# Changing a minibinder against a mycobacterial hydrolase

The surface this binder covers is a largely hydrophobic stretch of beta sheet, flanked by helices and edged with charged side chains. It belongs to an AB hydrolase-1 domain-containing protein from Mycobacterium. All structures and binding outcomes here come from computation, not measurement.

Target sequence: MADEIHFVEAHALRFAYLEDGSGPLVLSLHGFPDTPHTWDDLRPRLAAQGYRAVSPYMRGYHPSAIPAGDADQETLAGDPLALIEALGAREAVVIGHDWGASAAYGAAALGPDRVKKLFVVGIPHPAALKPTLKKLWGVRHFATYKLPGAAKRFARNDFAALPAI

Starting binder, 69 residues: MREIRRGEARDIFDLLIQVLALTSDEEDLIRPGNPVYLEFRDGDDVYTVVLTRDEDGRILVFIIWDENN

The predicted pose of the binder on its target:
């Protein structure tokens, strides 16, 4: 029952997902290359805390639909928002790792009323980021967000607002 | 000095749960432009947790894995 794959239509695509528990929605987004099974140990712990924990197979990952062509950043950012709505929730906590973190960032920027809290896993520490440091992954992820100005403003504000140590 | 309660965490998922469980009083210590830093060690793995706020006042949590192997 808890390991059963579920399906929902969202953002004009069929998404498959894994689910544990009930209550306020927590949406966990895997990266590349990965599957929602990366969250298998997290979902039961969230369920024990009274949350509805959902981990979708991201766009392009069977058994979720595999559309032709590349998805742009706006499409990837829209997927979590559409999933929140399709799963019957008004809002969710969104957790993202790697490319899932990119989708989570974009979702928070495009639909701020939908994303209650945002957890970004595996990016460099923002306060340590300098142009010469090889730990510019977080900035690079922000820079690869080709979303409307809200995403650009969000990325600039994050780094400008975080003082060094 | 910031006073956010720290629990010991066994792994990254335990850490996520602890950050999700922060009380309203603990969240109120997180101010725009003044991020809160937490450090967590699990063996040789070091995680830095940065708590901040966006323009809408929403809590943003960055969990950064500092690979030292």
């Amino acid at each position: 029952m808890a390991d059963e794959i579920h399906f929902v239509e969202a953002h004009a695509l069929r998404f498959a997902y894994l689910e544990d528990g009930s209550g306020p929605l927590v949406l966990s987004l895997h990266g590349f290359p990965d599957t929602p099974h990366t969250w298998d140990d997290l979902r039961p712990r969230l369920a024990a805390q009274g949350y509805r924990a959902v981990s979708p197979y991201m766009r392009g990952y069977h058994p979720s639909a595999i559309p032709a062509g590349d998805a742009d950043q706006e499409t990837l950012a829209g997927d979590p928002l559409a999933l929140i709505e399709a799963l019957g929730a008004r809002e969710a906590v969104v957790i993202g790792h790697d490319w899932g973190a990119s989708a989570a960032y974009g979702a928070a920027a495009l639909g701020p009323d939908r994303v209650k809290k945002l957890f970004v896993v595996g990016i460099p520490h923002p306060a340590a980021l300098k142009p010469t440091l090889k730990k510019l992954w977080g900035v690079r992820h922000f820079a690869t967000y080709k979303l409307p100005g809200a995403a650009k403003r969000f990325a600039r504000n994050d780094f400008a607002a975080l003082p060094a140590i | 000095m910031r006073e956010i309660r720290r629990g010991e965490a066994r792994d990254i998922f335990d850490l996520l749960i602890q950050v999700l469980a922060l009380t309203s009083d603990e969240e109120d210590l997180i101010r725009p432009g003044n991020p809160v830093y937490l450090e967590f060690r699990d063996g040789d793995d070091v995680y830095t947790v940065v708590l901040t706020r966006d323009e809408d006042g929403r809590i943003l949590v960055f969990i950064i894995w500092d690979e030292n192997n």

At the start, the binder's fourth strand forms backbone hydrogen bonds with target Leu118, Val120 and Gly122, while its helix lies across target Leu42 and Phe119. Each variant is made from the incumbent, the best design so far, and compared with it. Target residues are always marked as such; all others are the binder's.

## Asp48 and Asn64

Should aspartate in place of Thr48, with asparagine in place of Ile64, be considered a gain-of-binding variant?

No, the predicted effect is neutral, and the starting design remains the incumbent. Position 48, on the third strand, has no lasting target contact in either form. On the fourth strand, Asn64 rests against target Ile123 where isoleucine met target Pro124, apparently an even trade.

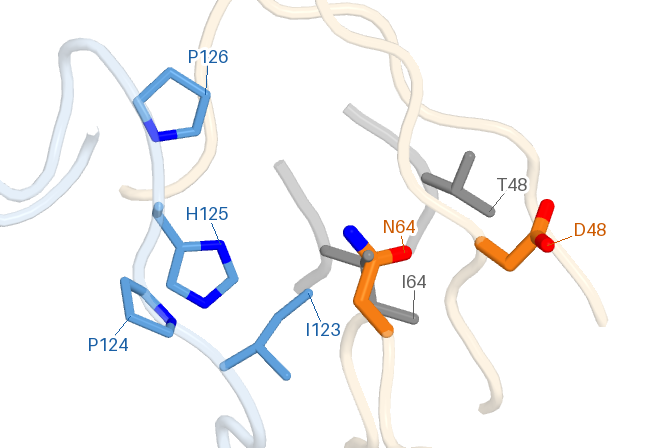
Asparagine in place of Ile64 and aspartate in place of Thr48, with old side chains gray, new ones orange, and target Ile123 through Pro126 blue. Throughout, dashed lines are the polar contacts of just the one model drawn; a bond that most other predictions lack is treated as absent in the text.

## Glu14 and Met56

Is the variant with glutamate in place of Asp14 and methionine in place of Asp56 a stronger binder?

No, it is predicted to bind about as well, so neither change is kept. Either acid at helix position 14 only grazes target Arg45. Met56, in a loop, makes fuller contact with target Pro112 than aspartate does, without evident benefit.

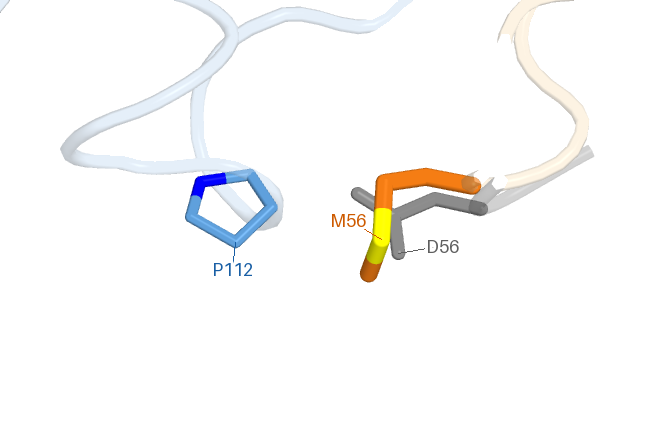
Methionine in place of Asp56 beside target Pro112, with the old binder laid onto the new pose.

## Ser13 and Ile16

Would I regret ordering serine in place of Phe13 with isoleucine in place of Leu16?

No, predicted binding improves, and this becomes the incumbent. Phe13 lies against target Trp39, Asp41 and Leu42; serine instead hydrogen-bonds to that aspartate and touches target Leu42 and Arg45. Ile16 keeps leucine's contact with target Phe119 and adds target Leu42 and Ile95. A small polar residue may suit the charged rim, and isoleucine the nonpolar floor, but neither helix change can be credited alone.

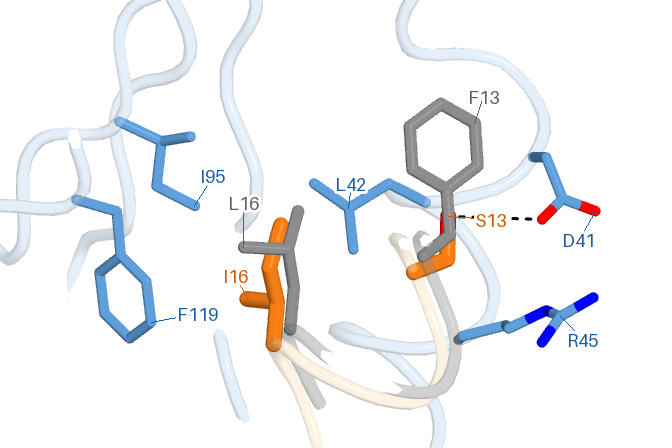
Serine in place of Phe13 and isoleucine in place of Leu16 among target Asp41, Leu42, Arg45, Ile95 and Phe119, with the old binder overlaid.

## Asp48 and Val60

Quick check on aspartate in place of Thr48 with valine in place of Leu60: gain, loss, or wash?

A predicted gain, and both changes carry forward. Position 48 stays off the interface, and valine meets target Leu118 as leucine does. The contacts do not explain the gain, though valine's preference for beta structure might steady the fourth strand.

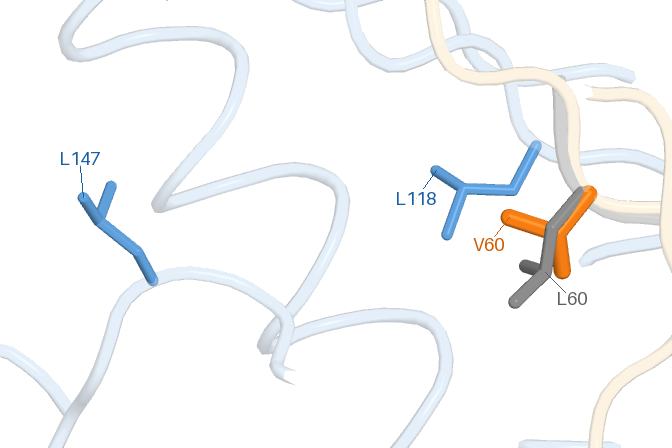
Valine in place of Leu60, with target Leu118 and Leu147.

## Ala19

Could alanine in place of Val19 boost affinity for the target?

No, binding is expected to stay level, and valine remains. Alanine still reaches target Phe119, and as the binder shifts, Ile17 picks up target Leu46. This helix position seems to tolerate a smaller nonpolar side chain.

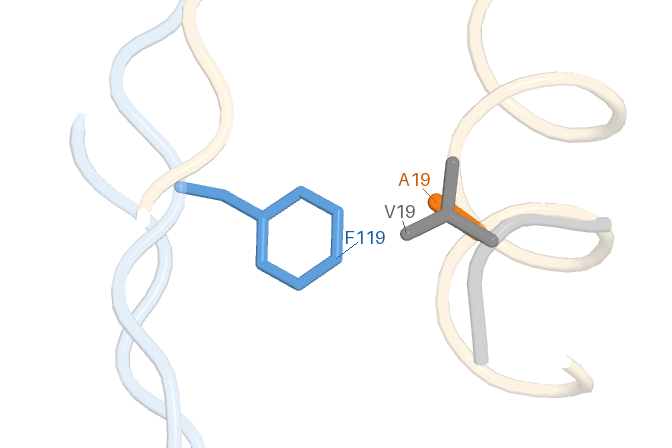
Alanine in place of Val19 beside target Phe119, with the old binder overlaid.

## Val16, Glu59 and Leu63

Do valine in place of Ile16, glutamate in place of Ile59 and leucine in place of Ile63 make a gain-of-binding variant?

No, predicted binding falls sharply, and the incumbent stands. The shorter Val16 no longer reaches target Ile95, and Leu63 loses the backbone hydrogen bond to target Gly122. Glu59 adds a salt bridge to target Lys117 while keeping isoleucine's contacts. Poorer packing and strand pairing may outweigh that bridge, though the three effects cannot be separated.

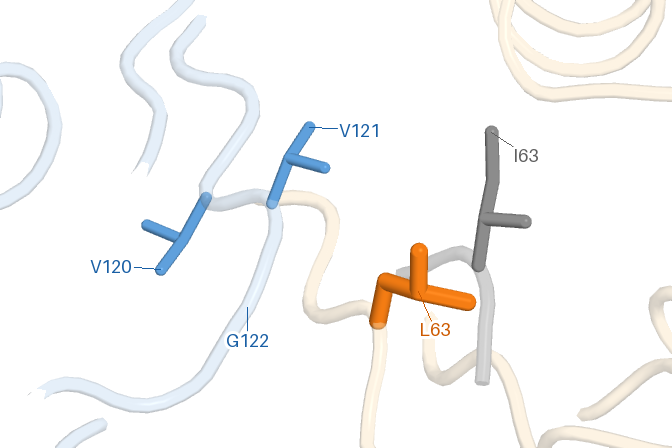
Leucine in place of Ile63, with target Val120, Val121 and Gly122.

## Val63

Does valine in place of Ile63 make a stronger binder?

No, modelled binding is about the same, so isoleucine stays. Valine preserves the contact with target Val121 and the backbone bonds to target Val120 and Gly122, adding one to target Ile123. Unlike leucine, both valine and isoleucine branch at the beta carbon, which may help keep this strand extended.

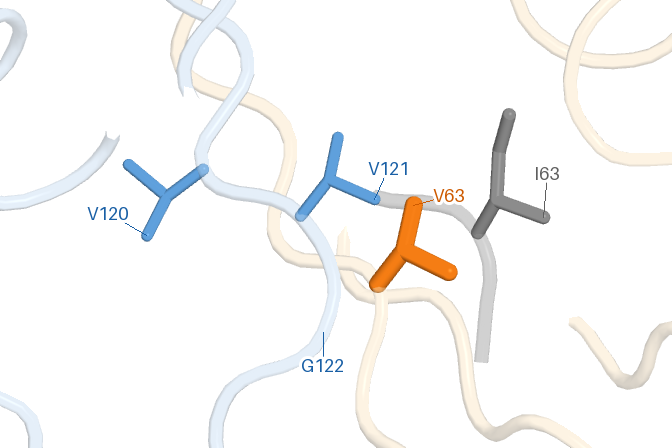
Valine in place of Ile63, with target Val120, Val121 and Gly122.

## Thr62 and Thr66

Binding-wise, would I regret ordering threonine in place of both Phe62 and Asp66?

Not really; predicted binding is unchanged, and the incumbent stays. Thr62 exchanges phenylalanine's contact with target Val120 for target Pro124 and His125, while loop position 66 loses a glancing touch on that histidine. An aromatic ring at 62 appears dispensable.

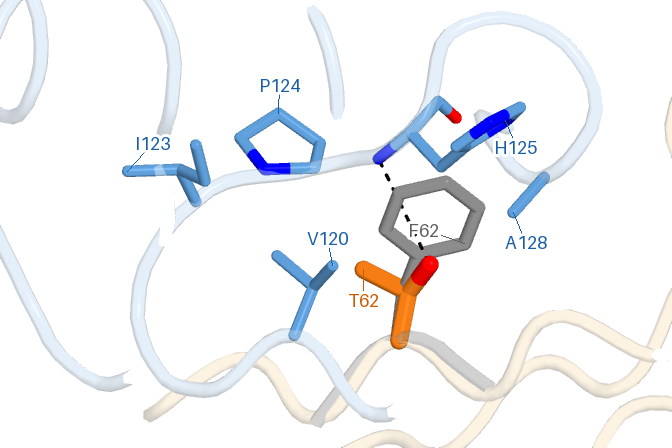
Threonine in place of Phe62, with target Val120, Pro124 and His125 and the old binder overlaid.

## Leu62 and Tyr63

Leucine in place of Phe62 with tyrosine in place of Ile63: gain, loss, or wash?

A large predicted loss, and both are dropped. The incumbent's residues hold the strand against target Val120 through Gly122, but this variant cannot be placed reliably, so its contacts are unknown. Tyrosine may be too bulky for a site that accepts isoleucine and valine, although Leu62 could contribute.

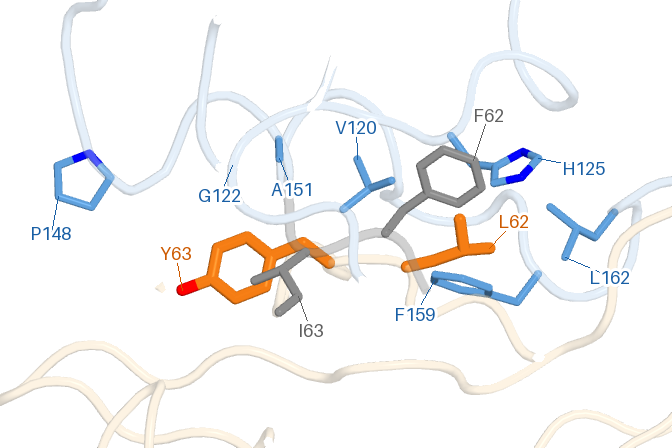
Leucine in place of Phe62 and tyrosine in place of Ile63, with target Val120, Gly122, His125 and Phe159.

## Lys50

Could lysine in place of Val50 raise the binder's affinity?

Yes, it is predicted to boost binding, and it joins the incumbent. Neither residue at this third-strand position holds on to the target, so the effect is probably indirect. In the shifted pose, Thr23 hydrogen-bonds to target Lys117 and Ile17 meets target Leu46, while Glu27 loses its salt bridge to that lysine and Ile16 leaves target Ile95.

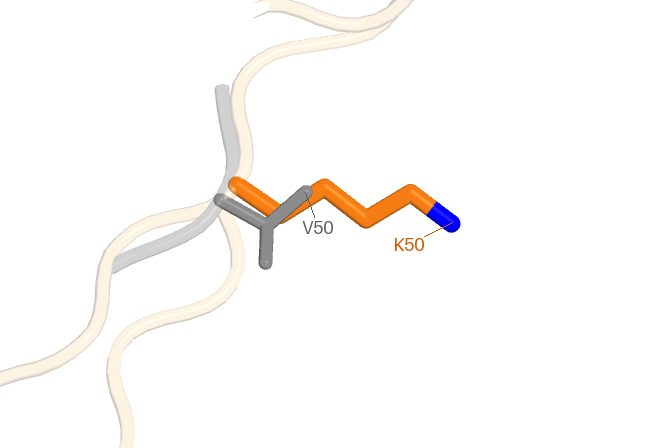
Lysine in place of Val50, with the old binder overlaid and no target residue near enough to draw.

## Ser11, Thr60 and Trp64

Should serine in place of Asp11, threonine in place of Val60 and tryptophan in place of Ile64 count as a gain-of-binding variant?

Yes, it gains predicted binding, and all three changes are kept. Ser11 gives up a loop salt bridge with target Arg45, while Ser13 regains a hydrogen bond to target Asp41. Thr60 stays against target Leu118, and Trp64 covers target Pro124 but drops isoleucine's contact with target Ile123. Aromatic rings sit well on proline, and removing an acid near target Asp41 could help, but neither idea is tested alone.

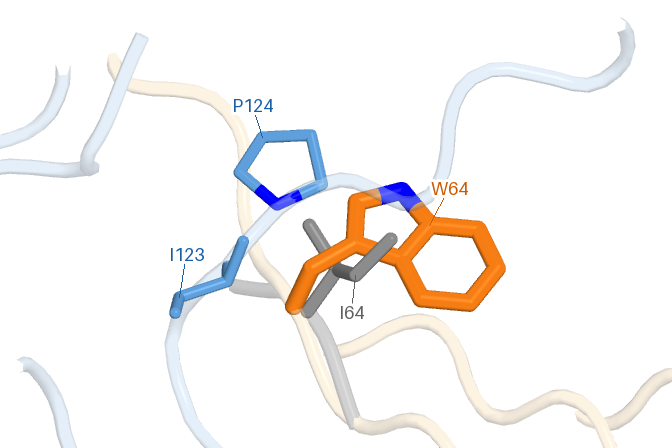
Tryptophan in place of Ile64 beside target Ile123 and Pro124, with the old binder overlaid.

## Tyr56 and Val60

Is the variant with tyrosine in place of Asp56 and valine in place of Thr60 a stronger binder?

No, it is computed to bind about as well and is set aside. Tyrosine reaches target Pro112, which aspartate does not, and valine keeps threonine's contact with target Leu118. As with methionine earlier, covering that proline seems to add little.

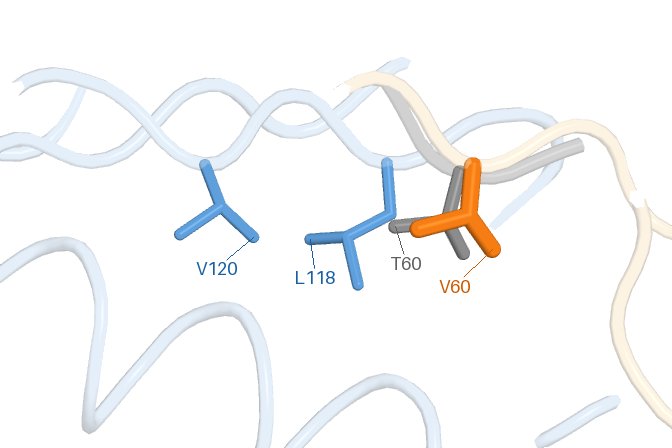
Valine in place of Thr60, with target Leu118 and Val120.

## Val60, Tyr65 and Tyr66

Would I regret ordering valine in place of Thr60 with tyrosine in place of both Trp65 and Asp66?

Probably; predicted binding gets worse, and the incumbent holds. Position 60 still meets target Leu118. Loop position 65 moves from target Val121 and Gly122 to target Ile123 through His125, and Tyr66 newly engages target His125 and Ala128. Meanwhile Trp64 leaves target Pro124, so the new contacts may displace a better arrangement.

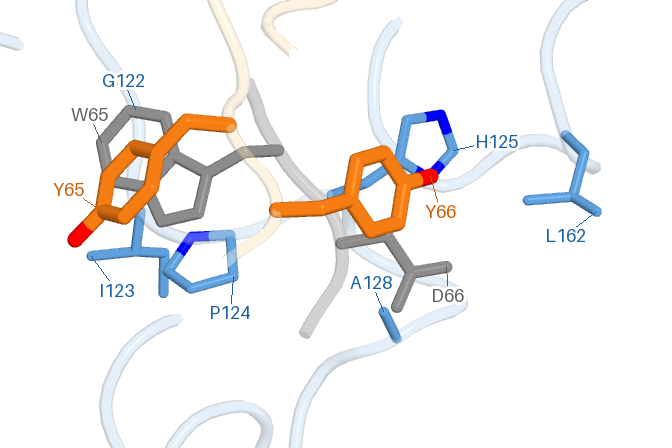
Tyrosine in place of Trp65 and Asp66, with target Gly122 through His125 and Ala128 and the old binder overlaid.

## His12

Quick check on histidine in place of Ile12: gain, loss, or wash?

A large predicted loss, so isoleucine stays. Neither side chain makes a stable target contact, yet farther along the helix Thr23 and Ser24 both lose hydrogen bonds to target Lys117. Nonpolar Ile12 may help position the helix in a way the more polar histidine cannot.

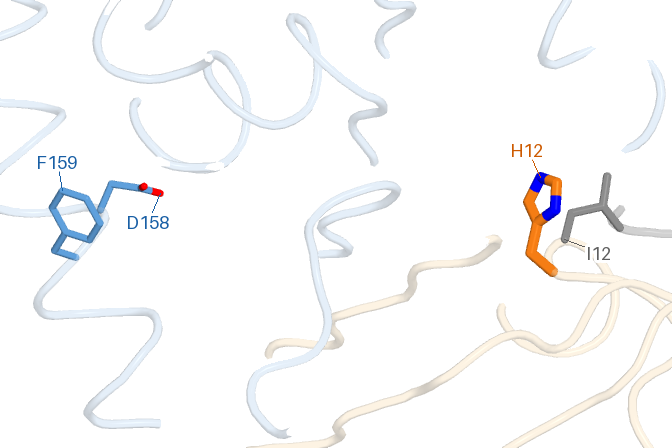
Histidine in place of Ile12, with target Asp158 and Phe159.

## Glu47, Pro50 and Met58

Could glutamate in place of Tyr47, proline in place of Lys50 and methionine in place of Arg58 boost affinity?

No, they are expected to reduce it greatly, and none is kept. Met58 retains arginine's contact with target Val115 but trades target Lys116 for target Ala108 and Pro112. Positions 47 and 50 remain off the interface. Proline lacks a backbone hydrogen-bond donor and could disrupt the binder's own sheet, though any of the three may be responsible.

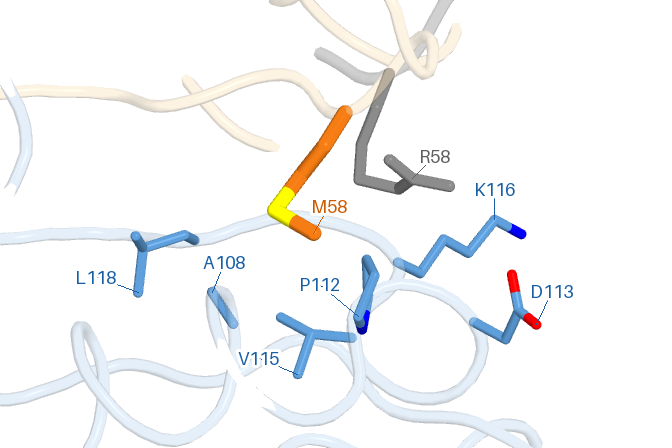
Methionine in place of Arg58, with target Ala108, Pro112, Val115 and Lys116.

## Val60

Should valine in place of Thr60, by itself, be considered a gain-of-binding variant?

No, the computed effect is neutral, and threonine remains. Both similarly shaped side chains lie against target Leu118, so the hydroxyl seems unimportant. This suggests that the earlier gain with Thr60 owes more to Ser11 or Trp64, and the loss with Tyr65 and Tyr66 to one or both tyrosines.

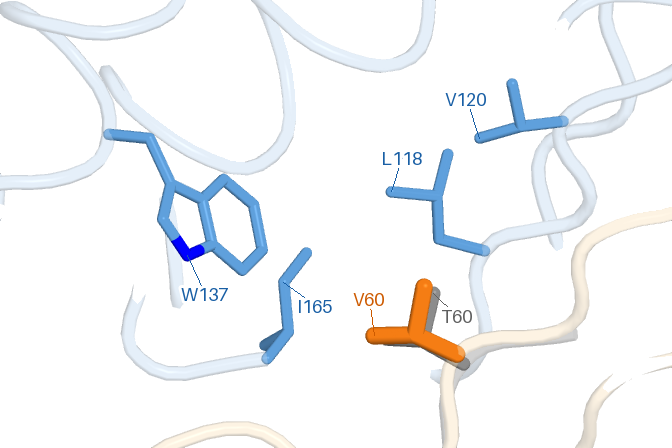
Valine in place of Thr60, with target Leu118, Val120, Trp137 and Ile165.

## Pro13, Tyr24 and Arg62

Do proline in place of Ser13, tyrosine in place of Ser24 and arginine in place of Phe62 make a stronger binder?

No, predicted binding is similar, and the incumbent stays. Pro13 touches target Asp41 and Leu42, and Tyr24 target Lys117, each without serine's hydrogen bonding. Arg62 only brushes target Tyr105 and Val120, where phenylalanine nestles, and Trp64 leaves target Pro124. The contacts do not explain why these losses are tolerated.

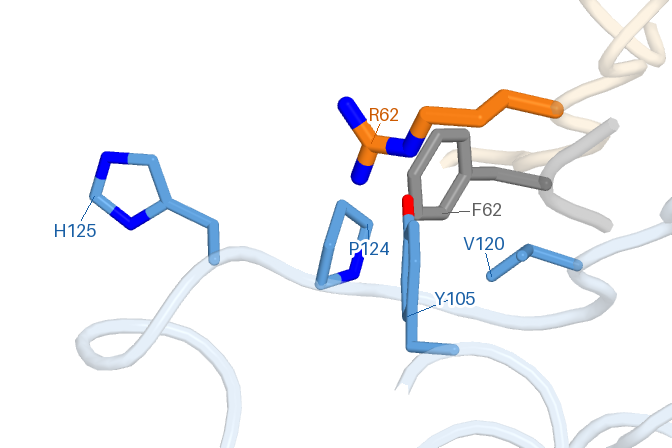
Arginine in place of Phe62, with target Tyr105, Val120, Pro124 and His125.

## Phe38 and Tyr66

Is phenylalanine in place of Leu38 with tyrosine in place of Asp66 something I'd regret ordering?

Probably; modelled binding worsens, and neither is adopted. Position 38, on the second strand, stays clear of the target. Tyr66 gains a contact with target Ala128 while Trp64 loses target Pro124. Both variants containing Tyr66 fare worse, making it a suspect, but it is never tested alone, and the same Trp64 contact also disappears in a neutral variant.

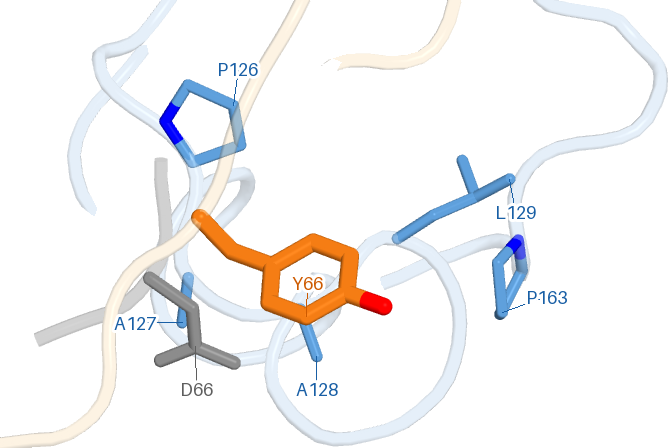
Tyrosine in place of Asp66, with target Pro126 through Leu129 and Pro163.

## What does this target want from a binder?

The best design overall carries Ser11, Ser13, Ile16, Asp48, Lys50, Thr60 and Trp64. It is predicted to bind far better than the start, with a confidently modelled interface.

Final sequence: MREIRRGEARSISDLIIQVLALTSDEEDLIRPGNPVYLEFRDGDDVYDVKLTRDEDGRITVFIWWDENN

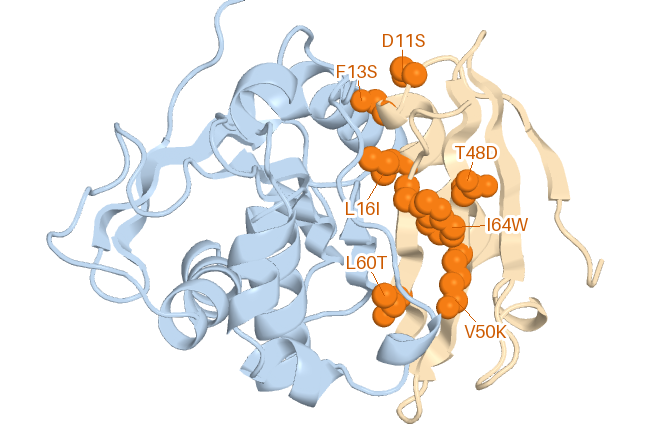
The whole final complex, with the target pale blue, the binder pale orange and side chains that differ from the start as orange spheres.

The predictions favor a strand whose positions 59, 61 and 63 pair with the backbone of target Leu118, Val120 and Gly122. Beta-branched residues suit it: isoleucine or valine at 63, and threonine or valine at 60. At its end, the best design lays Trp64 on target Pro124 and Trp65 on target Val121 and Gly122.

They also favor a helix with nonpolar residues at 16, 17, 19 and 20 over the patch around target Leu42 and Phe119, and a small residue at 13 beside target Asp41. Thr23 and Ser24 offer hydroxyls to target Lys117, though position 24, like 56 and 62, appears permissive.

The clearest thing to avoid is histidine at 12, which shows that residues without direct contact can govern predicted binding. Leucine or tyrosine at 63, proline at 50 and tyrosine at 66 also look unfavorable, with less certainty because each comes with other changes.